# Designing a minibinder along the helices of an ESAT-6-like protein

A tryptophan was the only loop residue in this otherwise helical site on an ESAT-6-like protein from Bacillota. The starting binder was a helical protein of 92 residues. All structures were modeled, and every statement about binding is a prediction drawn from those models, not a measurement.

Target: MASIKVNSKVMRDKANSLKTIANSIRTFTEEMNKEINSLRSSWEGQAAEVAVKKFGQLSNNFKEKFDTINQYSKFLENAAEQWDRTNQETIQAAENQR

Starting binder: SESAFSKLIKEIIAKVKDLKKEAEENGQDEQAEILSELLTLIEGESFDDFNDGAEVLMGPFREALKKSKDPDFKKILKKLIKRLSKLLGMIN

A model of the two together, with the target as the first chain:
């Protein structure tokens, strides 16, 4: 009983830690996009256009990765909630049988 | 040493494995399958493609930094390189 409640709390705490990291990563992505847009206005030539395009592809790949981290966080929160719900139903059923 | 993110992922994997084992022992098959799916997703995720892409891009960025005579351009490019380097450290 006590370990079941501790397990759910630990999952929620880890989910919150993931959210915090994902938000920091998102902020970095937003700032990098601003910086590359500033470079586009002053960076000329064919090499510059290739590098800016490759950075755009990298930025999209990175956004997908932090979206995945956010999905992990949401998955953990849902698992914790389902864990609590299942255990509550089990406890209630046992109490009703007595 | 190891990033806070990488350490957190290892801790989550260990906890999910413990909960999956507990669910199996309690006959909670649906919960065990959900936890197994989460474990597969987390253990299967890799930042190798991002790390490789960032590494490939660092060379051109550093070369552009060396060649430019525009102090405003250089300032922005230094910020970008620093952010990308820090981000690699945050996820690895």
């Amino acid at each position: 009983m006590a370990s079941i409640k501790v397990n759910s709390k630990v999952m929620r705490d880890k989910a919150n830690s993931l959210k915090t990291i994902a938000n920091s990563i998102r902020t970095f992505t937003e700032e990098m996009n601003k910086e590359i847009n500033s470079l586009r206005s002053s960076w000329e030539g064919q090499a510059a256009e290739v590098a800016v395009k490759k950075f755009g592809q990298l930025s999209n790949n990175f956004k997908e990765k932090f979206d995945t981290i956010n999905q992990y966080s949401k998955f953990l929160e849902n698992a914790a909630e389902q864990w609590d719900r299942t255990n509550q139903e089990t406890i209630q059923a046992a109490e009703n049988q007595r | 040493s190891e990033s806070a993110f990488s350490k957190l992922i290892k801790e989550i994997i260990a906890k999910v494995k413990d909960l999956k084992k507990e669910a199996e022992e309690n006959g909670q098959d649906e919960q065990a399958e959900i936890l197994s799916e989460l474990l597969t997703l987390i253990e299967g995720e890799s930042f190798d493609d991002f790390n490789d892409g960032a590494e490939v891009l660092m060379g051109p960025f550093r070369e552009a930094l060396k060649k430019s005579k525009d102090p405003d351009f250089k300032k922005i490019l230094k910020k970008l390189i620093k952010r990308l380097s820090k981000l690699l450290g945050m996820i690895n």

Each trial made four substitutions in the binder at once, so no outcome could be assigned to one alone. Residues belong to the binder unless marked as the target's.

## Trial 1: Leu38 to Val, Ile42 to Phe, Leu57 to Phe, Lys79 to Ala

Predicted affinity was lower than for the starting design. In helix 3, Leu57 had nestled among target Ala51, Lys54, Phe55 and Leu58, whereas the bulkier Phe met only target Gln57 and Leu58. The shorter Val38 lost target Leu76. Phe42 added target Leu18, but the pose shifted and helix 1 shed contacts.

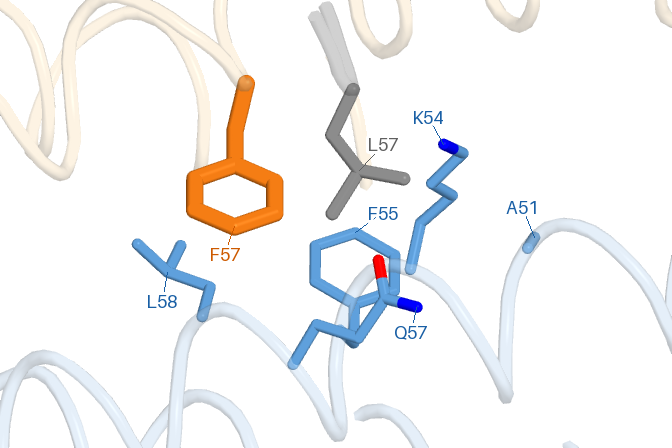
Leu57 to Phe near target Ala51, Lys54, Phe55 and Leu58, with the old side chain gray, the new one orange and target residues blue. Throughout, dashed lines are the polar contacts of just the one model drawn; the text goes by what most predictions agree on, which may be fewer bonds.

## Trial 2: Leu19 to Ile, Ile34 to Phe, Phe47 to His, Leu77 to Gly

The result was a large predicted loss, with no reliable pose. Leu77 had covered target Leu39 from helix 4. Glycine offers no side chain and destabilizes helices, so it may have cost both packing and fold.

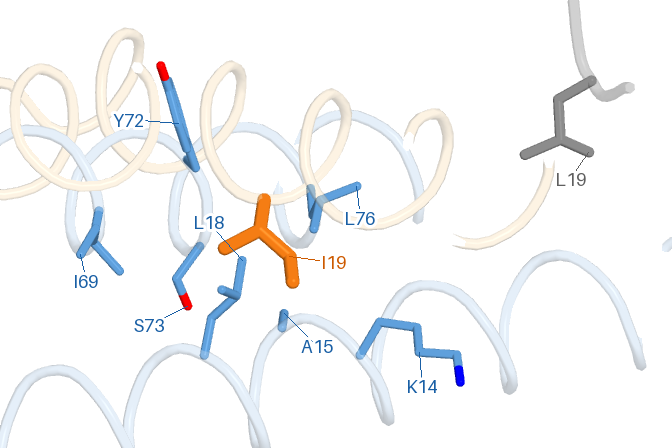
Leu19 to Ile, overlaid on the earlier pose, with target Lys14, Leu18 and Leu76.

## Trial 3: Ile12 to Val, Gln28 to Glu, Leu35 to Phe, Met90 to Gln

This set was predicted to diminish binding sharply, and the binder could not be placed with confidence. Ile12 had touched target Lys14, Leu18 and Leu76, and Met90 target Phe28. Shortening one and making the other polar plausibly weakened two greasy contacts.

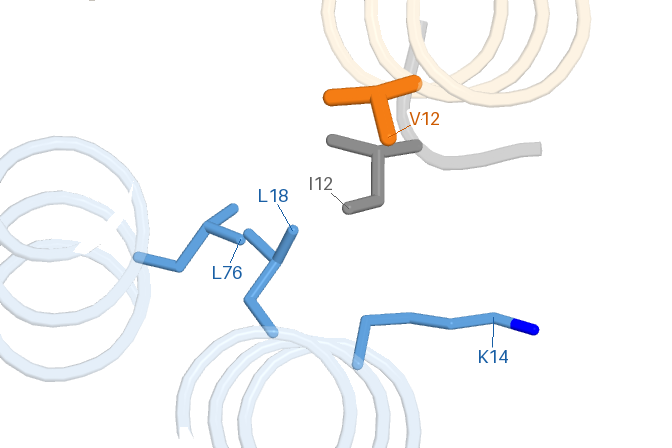
Ile12 to Val, overlaid on the earlier pose, with target Lys14, Leu18 and Leu76.

## Trial 4: Leu8 to Thr, Leu19 to Tyr, Phe47 to Met, Ile76 to Asn

The variant badly underperformed in silico, leaving its position uncertain. Leu8 had lain against target Leu18 and Ile76 against target Leu39, surfaces that small polar side chains probably cover poorly.

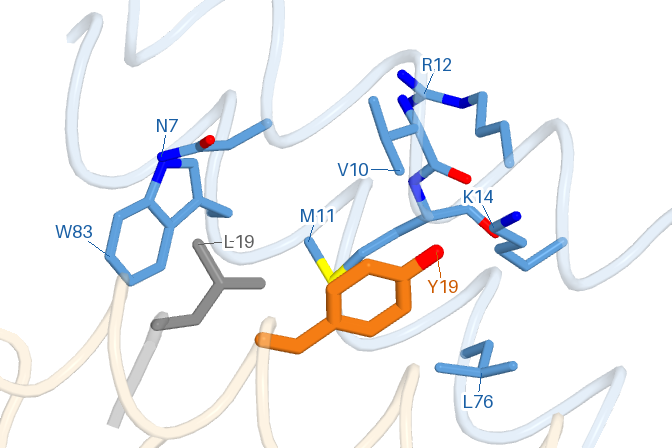
Leu19 to Tyr, overlaid on the earlier pose, with target Asn7, Met11 and Trp83.

## Trial 5: Phe5 to Leu, Phe73 to Tyr, Met90 to His, Ile91 to Val

Predicted affinity was far lower, and no dependable complex emerged. Phe5 had spanned target Leu18, Ile21 and Ile69, which leucine might not manage. Tyr73 added a hydroxyl to the ring that had met target Leu39 and Trp43, the loop tryptophan.

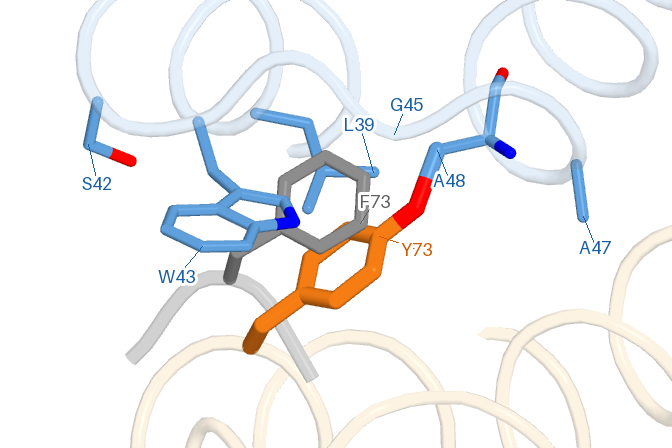
Phe73 to Tyr beside target Leu39, Ser42 and Trp43.

## Trial 6: Leu35 to Ala, Ile42 to Lys, Ala64 to Leu, Leu87 to Gly

These substitutions were expected to hurt greatly and gave no trustworthy pose. Gly87 removed the side chain that had reached target Ile25 and Phe62, while Lys42 put a charge where isoleucine had rested on target Tyr72.

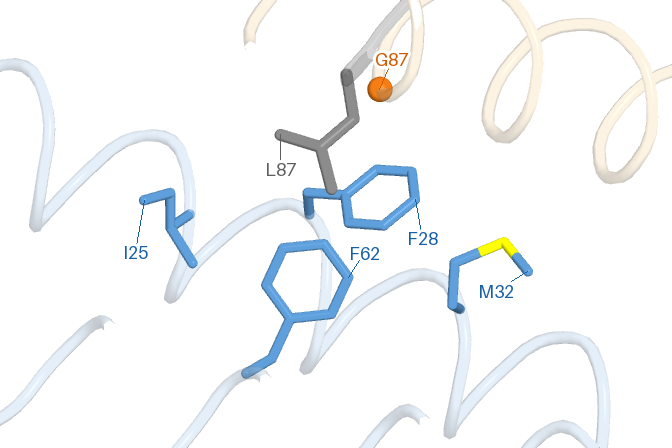
Leu87 to Gly among target Ile25, Phe28, Met32 and Phe62.

## Trial 7: Lys15 to Gln, Glu22 to Gln, Ile34 to Met, Phe47 to Leu

A predicted loss followed. Gln15 dropped the hydrogen bond to target Asn7, and Gln22 only grazed target Trp83, which glutamate had lain against. Met34 gained target Ala79 and Gln82, apparently too little to offset the loosening of helix 1.

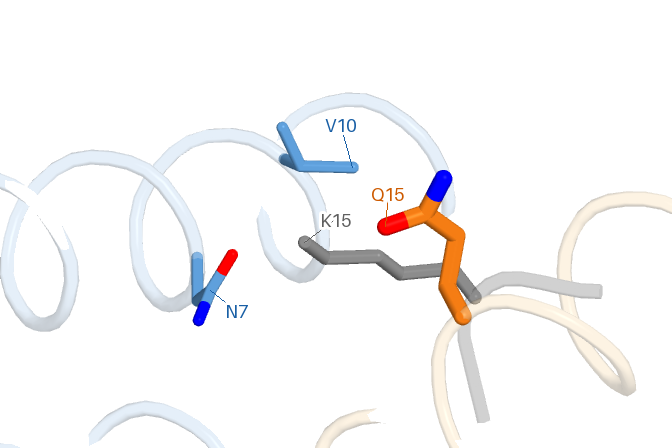
Lys15 to Gln beside target Asn7 and Val10.

## Trial 8: Leu8 to Phe, Val16 to Met, Leu41 to Ile, Lys86 to Leu

Predicted affinity fell steeply, without a credible pose. Phe8 may have crowded the spot leucine had filled by target Lys14, Ser17 and Leu18, but there were no new contacts to confirm this.

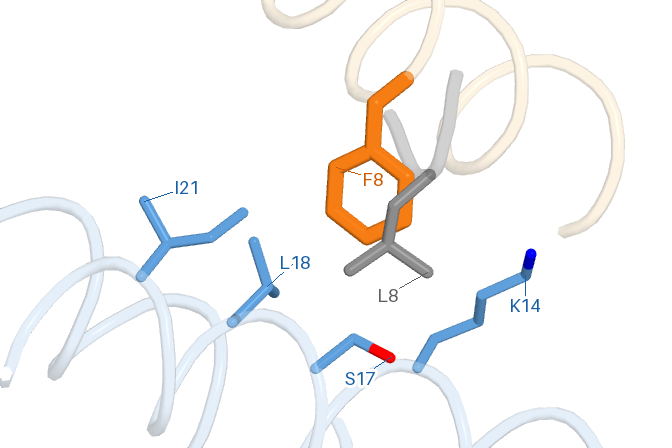
Leu8 to Phe with target Lys14, Ser17, Leu18 and Ile21.

## Trial 9: Asp18 to Lys, Glu22 to Gln, Ser46 to Asp, Phe50 to Val

This combination fell far behind in silico and could not be placed reliably. Ser46, in a loop, had made a backbone hydrogen bond to target Lys65, and Phe50 had touched target Leu58 and Phe62. Those contacts did not reveal the cause.

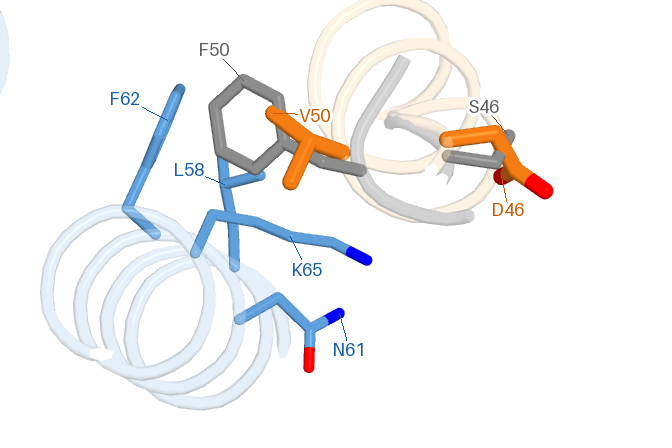
Phe50 to Val and Ser46 to Asp near target Leu58, Phe62 and Lys65.

## Trial 10: Gln31 to Val, Phe50 to Val, Leu77 to Met, Leu87 to Met

The outcome was a large predicted gain, and all four substitutions entered the running best. In helix 4, Met87 kept target Ile25 and Phe62 and added target Phe28 and Met32, while Met77 reached beyond target Leu39 to Trp43. Methionine's long, flexible chain probably suited these uneven hydrophobic surfaces.

Val31 added target Gln82 to its contact with target Trp83, and Val50 added target Asn61 and Lys65. Val50 had also appeared in trial 9, so its effect evidently depended on, or was outweighed by, the accompanying changes.

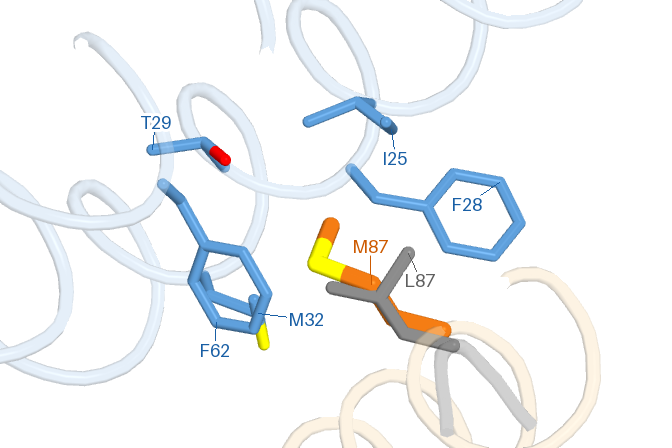
Leu87 to Met among target Ile25, Phe28, Met32 and Phe62.

## Trial 11: Leu8 to Ile, Gly53 to Ala, Phe61 to Tyr, Leu80 to Ala

Against the new running best, predicted affinity was much lower and the pose was unresolved. Leu80 had covered target Met32 and Ile36, and Phe61 target Ile36 and Trp43. Alanine may have left a cavity, and tyrosine may have buried an unpaired hydroxyl.

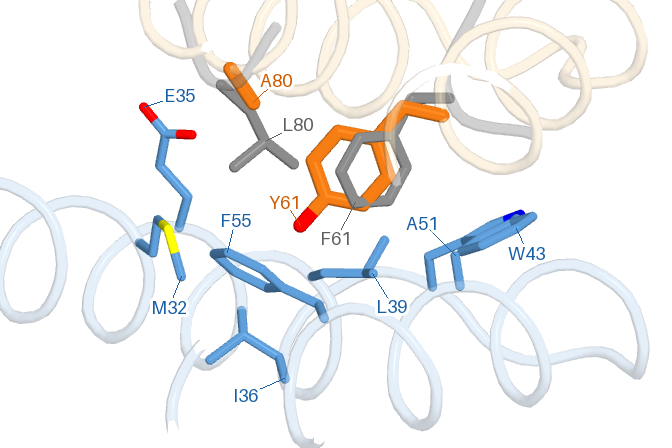
Phe61 to Tyr and Leu80 to Ala near target Met32, Ile36 and Trp43.

## Trial 12: Ile9 to Leu, Val31 to Ile, Leu57 to Ala, Lys86 to Arg

The variant underperformed in silico. Ala57 gave up nearly all of leucine's contacts, Leu9 lost target Tyr72, and Arg86 left target Phe28. Ile31 kept valine's partners. Together with trial 1, this suggested that position 57 suited a medium-sized side chain.

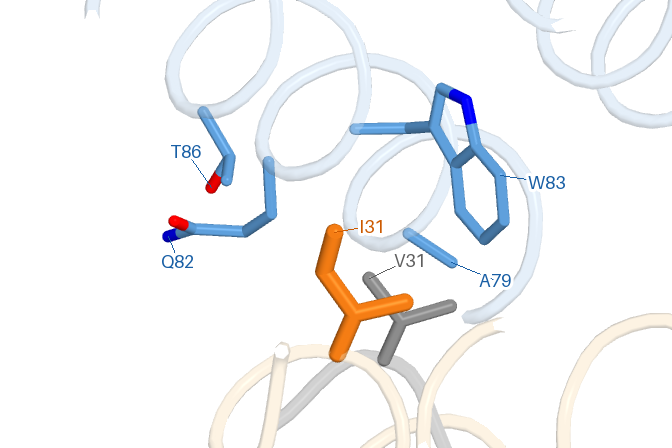
Val31 to Ile beside target Gln82 and Trp83.

## Trial 13: Leu19 to Val, Ile42 to Val, Ala54 to Lys, Phe73 to Val

A large predicted loss resulted, although Val19 and Val42 retained their target partners. Val73 lost target Trp43 and scarcely reached target Leu39. In helix 3, Lys54 found no stable partner and neighboring Val50 and Leu57 shed contacts, which may have mattered more.

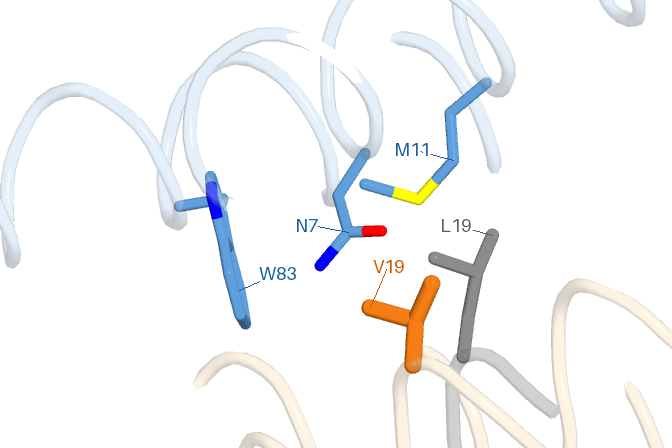
Leu19 to Val with target Asn7, Met11 and Trp83.

## Trial 14: Lys15 to Glu, Leu38 to Phe, Phe73 to Tyr, Arg83 to Asn

These changes were predicted to diminish binding, despite a new salt bridge from Glu15 to target Lys14. Phe38 and Tyr73 kept their predecessors' contacts. In helix 4, Asn83 replaced salt bridges to target Glu31 and Glu35 with hydrogen bonds, probably a poorer match for that acidic patch.

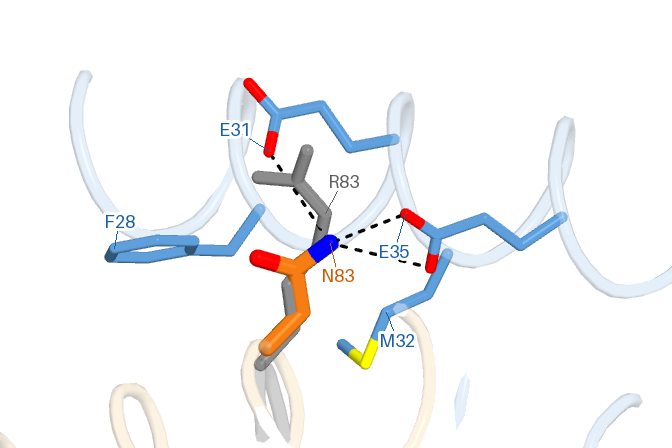
Arg83 to Asn with target Glu31, Met32 and Glu35.

## Trial 15: Glu37 to Gln, Gly53 to Gln, Phe73 to Glu, Lys79 to Arg

This variant outperformed the running best in silico and replaced it. Arg79 formed a salt bridge with target Glu35, which lysine had only brushed. In helix 3, Gln53 supplied the side chain glycine lacked, resting on target Leu58 and hydrogen bonding to target Asn61. Gln37 stayed on target Phe75. Glu73 kept target Leu39 but lost Trp43, so an aromatic ring there appeared dispensable.

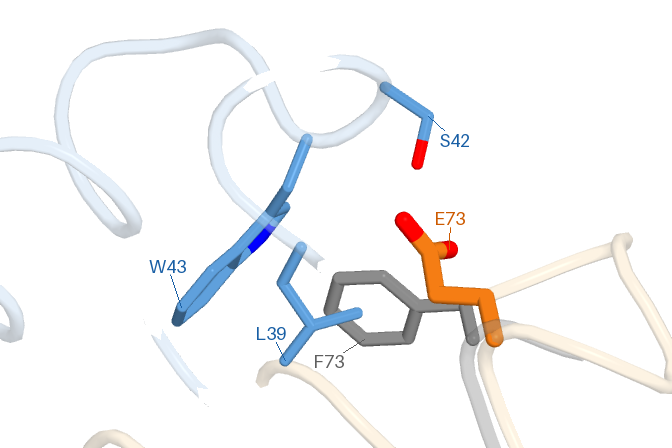
Phe73 to Glu beside target Leu39, Ser42 and Trp43.

## Trial 16: Phe5 to Val, Pro60 to Gly, Glu73 to Gln, Leu84 to Ala

Predicted affinity was far lower. Gln73 gained a hydrogen bond to the backbone of target Ser42, but Val5 lost target Ile21 and Ala84 hardly reached target Phe28. The lost hydrophobic packing plausibly outweighed the new bond.

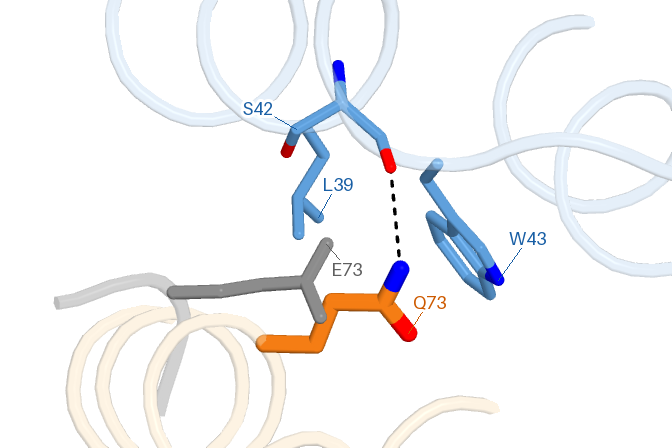
Glu73 to Gln beside target Leu39, Ser42 and Trp43.

## Trial 17: Leu19 to Tyr, Leu35 to Met, Phe47 to Leu, Arg83 to Phe

The set was expected to hurt severely, and no convincing pose remained. Phe83 could not keep arginine's salt bridge to target Glu31, and Tyr19 may have been too bulky for leucine's place against target Asn7, Val10 and Met11.

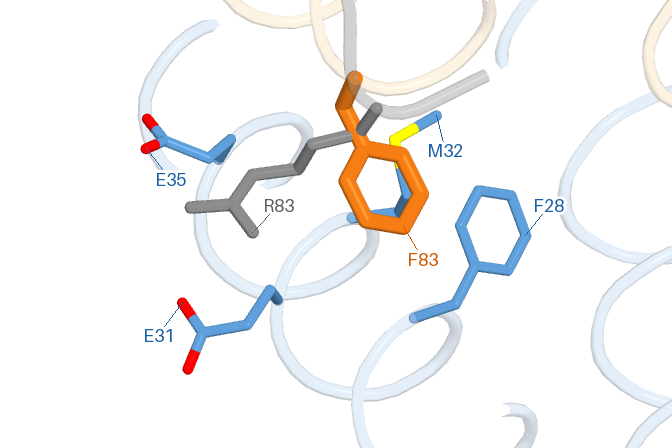
Arg83 to Phe, overlaid on the earlier pose, with target Phe28, Glu31, Met32 and Glu35.

## What the predictions favor

The best design came from trial 15 and carried Val31, Gln37, Val50, Gln53, Glu73, Met77, Arg79 and Met87. Its modeled interface was confident and its predicted affinity far higher than at the start.

Final binder: SESAFSKLIKEIIAKVKDLKKEAEENGQDEVAEILSQLLTLIEGESFDDVNDQAEVLMGPFREALKKSKDPDEKKIMKRLIKRLSKMLGMIN

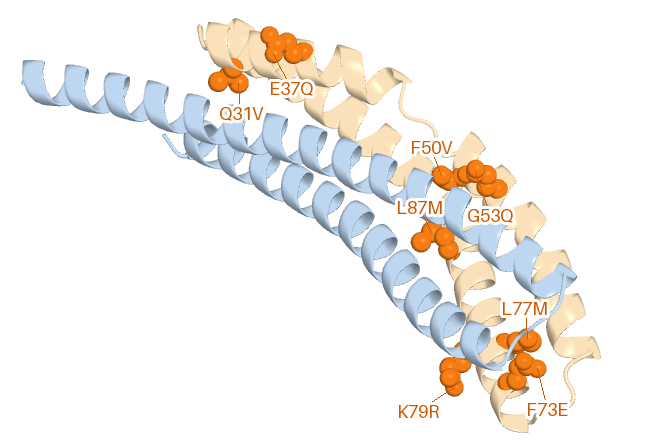
The final complex, with the target pale blue, the binder pale orange and side chains that differ from the start as orange spheres.

The predictions favored broad hydrophobic coverage: Leu80, Leu84 and Met87 over target Phe28, Met32, Ile36 and Phe62; Phe61 and Met77 around target Trp43; and Leu57 against target Phe55 and Leu58. Phe5 covered target Ile21, Leu38 and Ile42 met target Tyr72, and Val31 met target Trp83.

Alongside that packing, they favored arginines at 79 and 83 facing target Glu35 and Glu31, glutamine at 53 for target Asn61, and the loop's Glu45 paired with target Lys65.

They disfavored sets that cut hydrophobic contacts down to glycine or alanine, resized Leu57, replaced Leu8 or Leu19, or removed the charge of Arg83. Because substitutions always came in groups, each of these preferences remained an inference.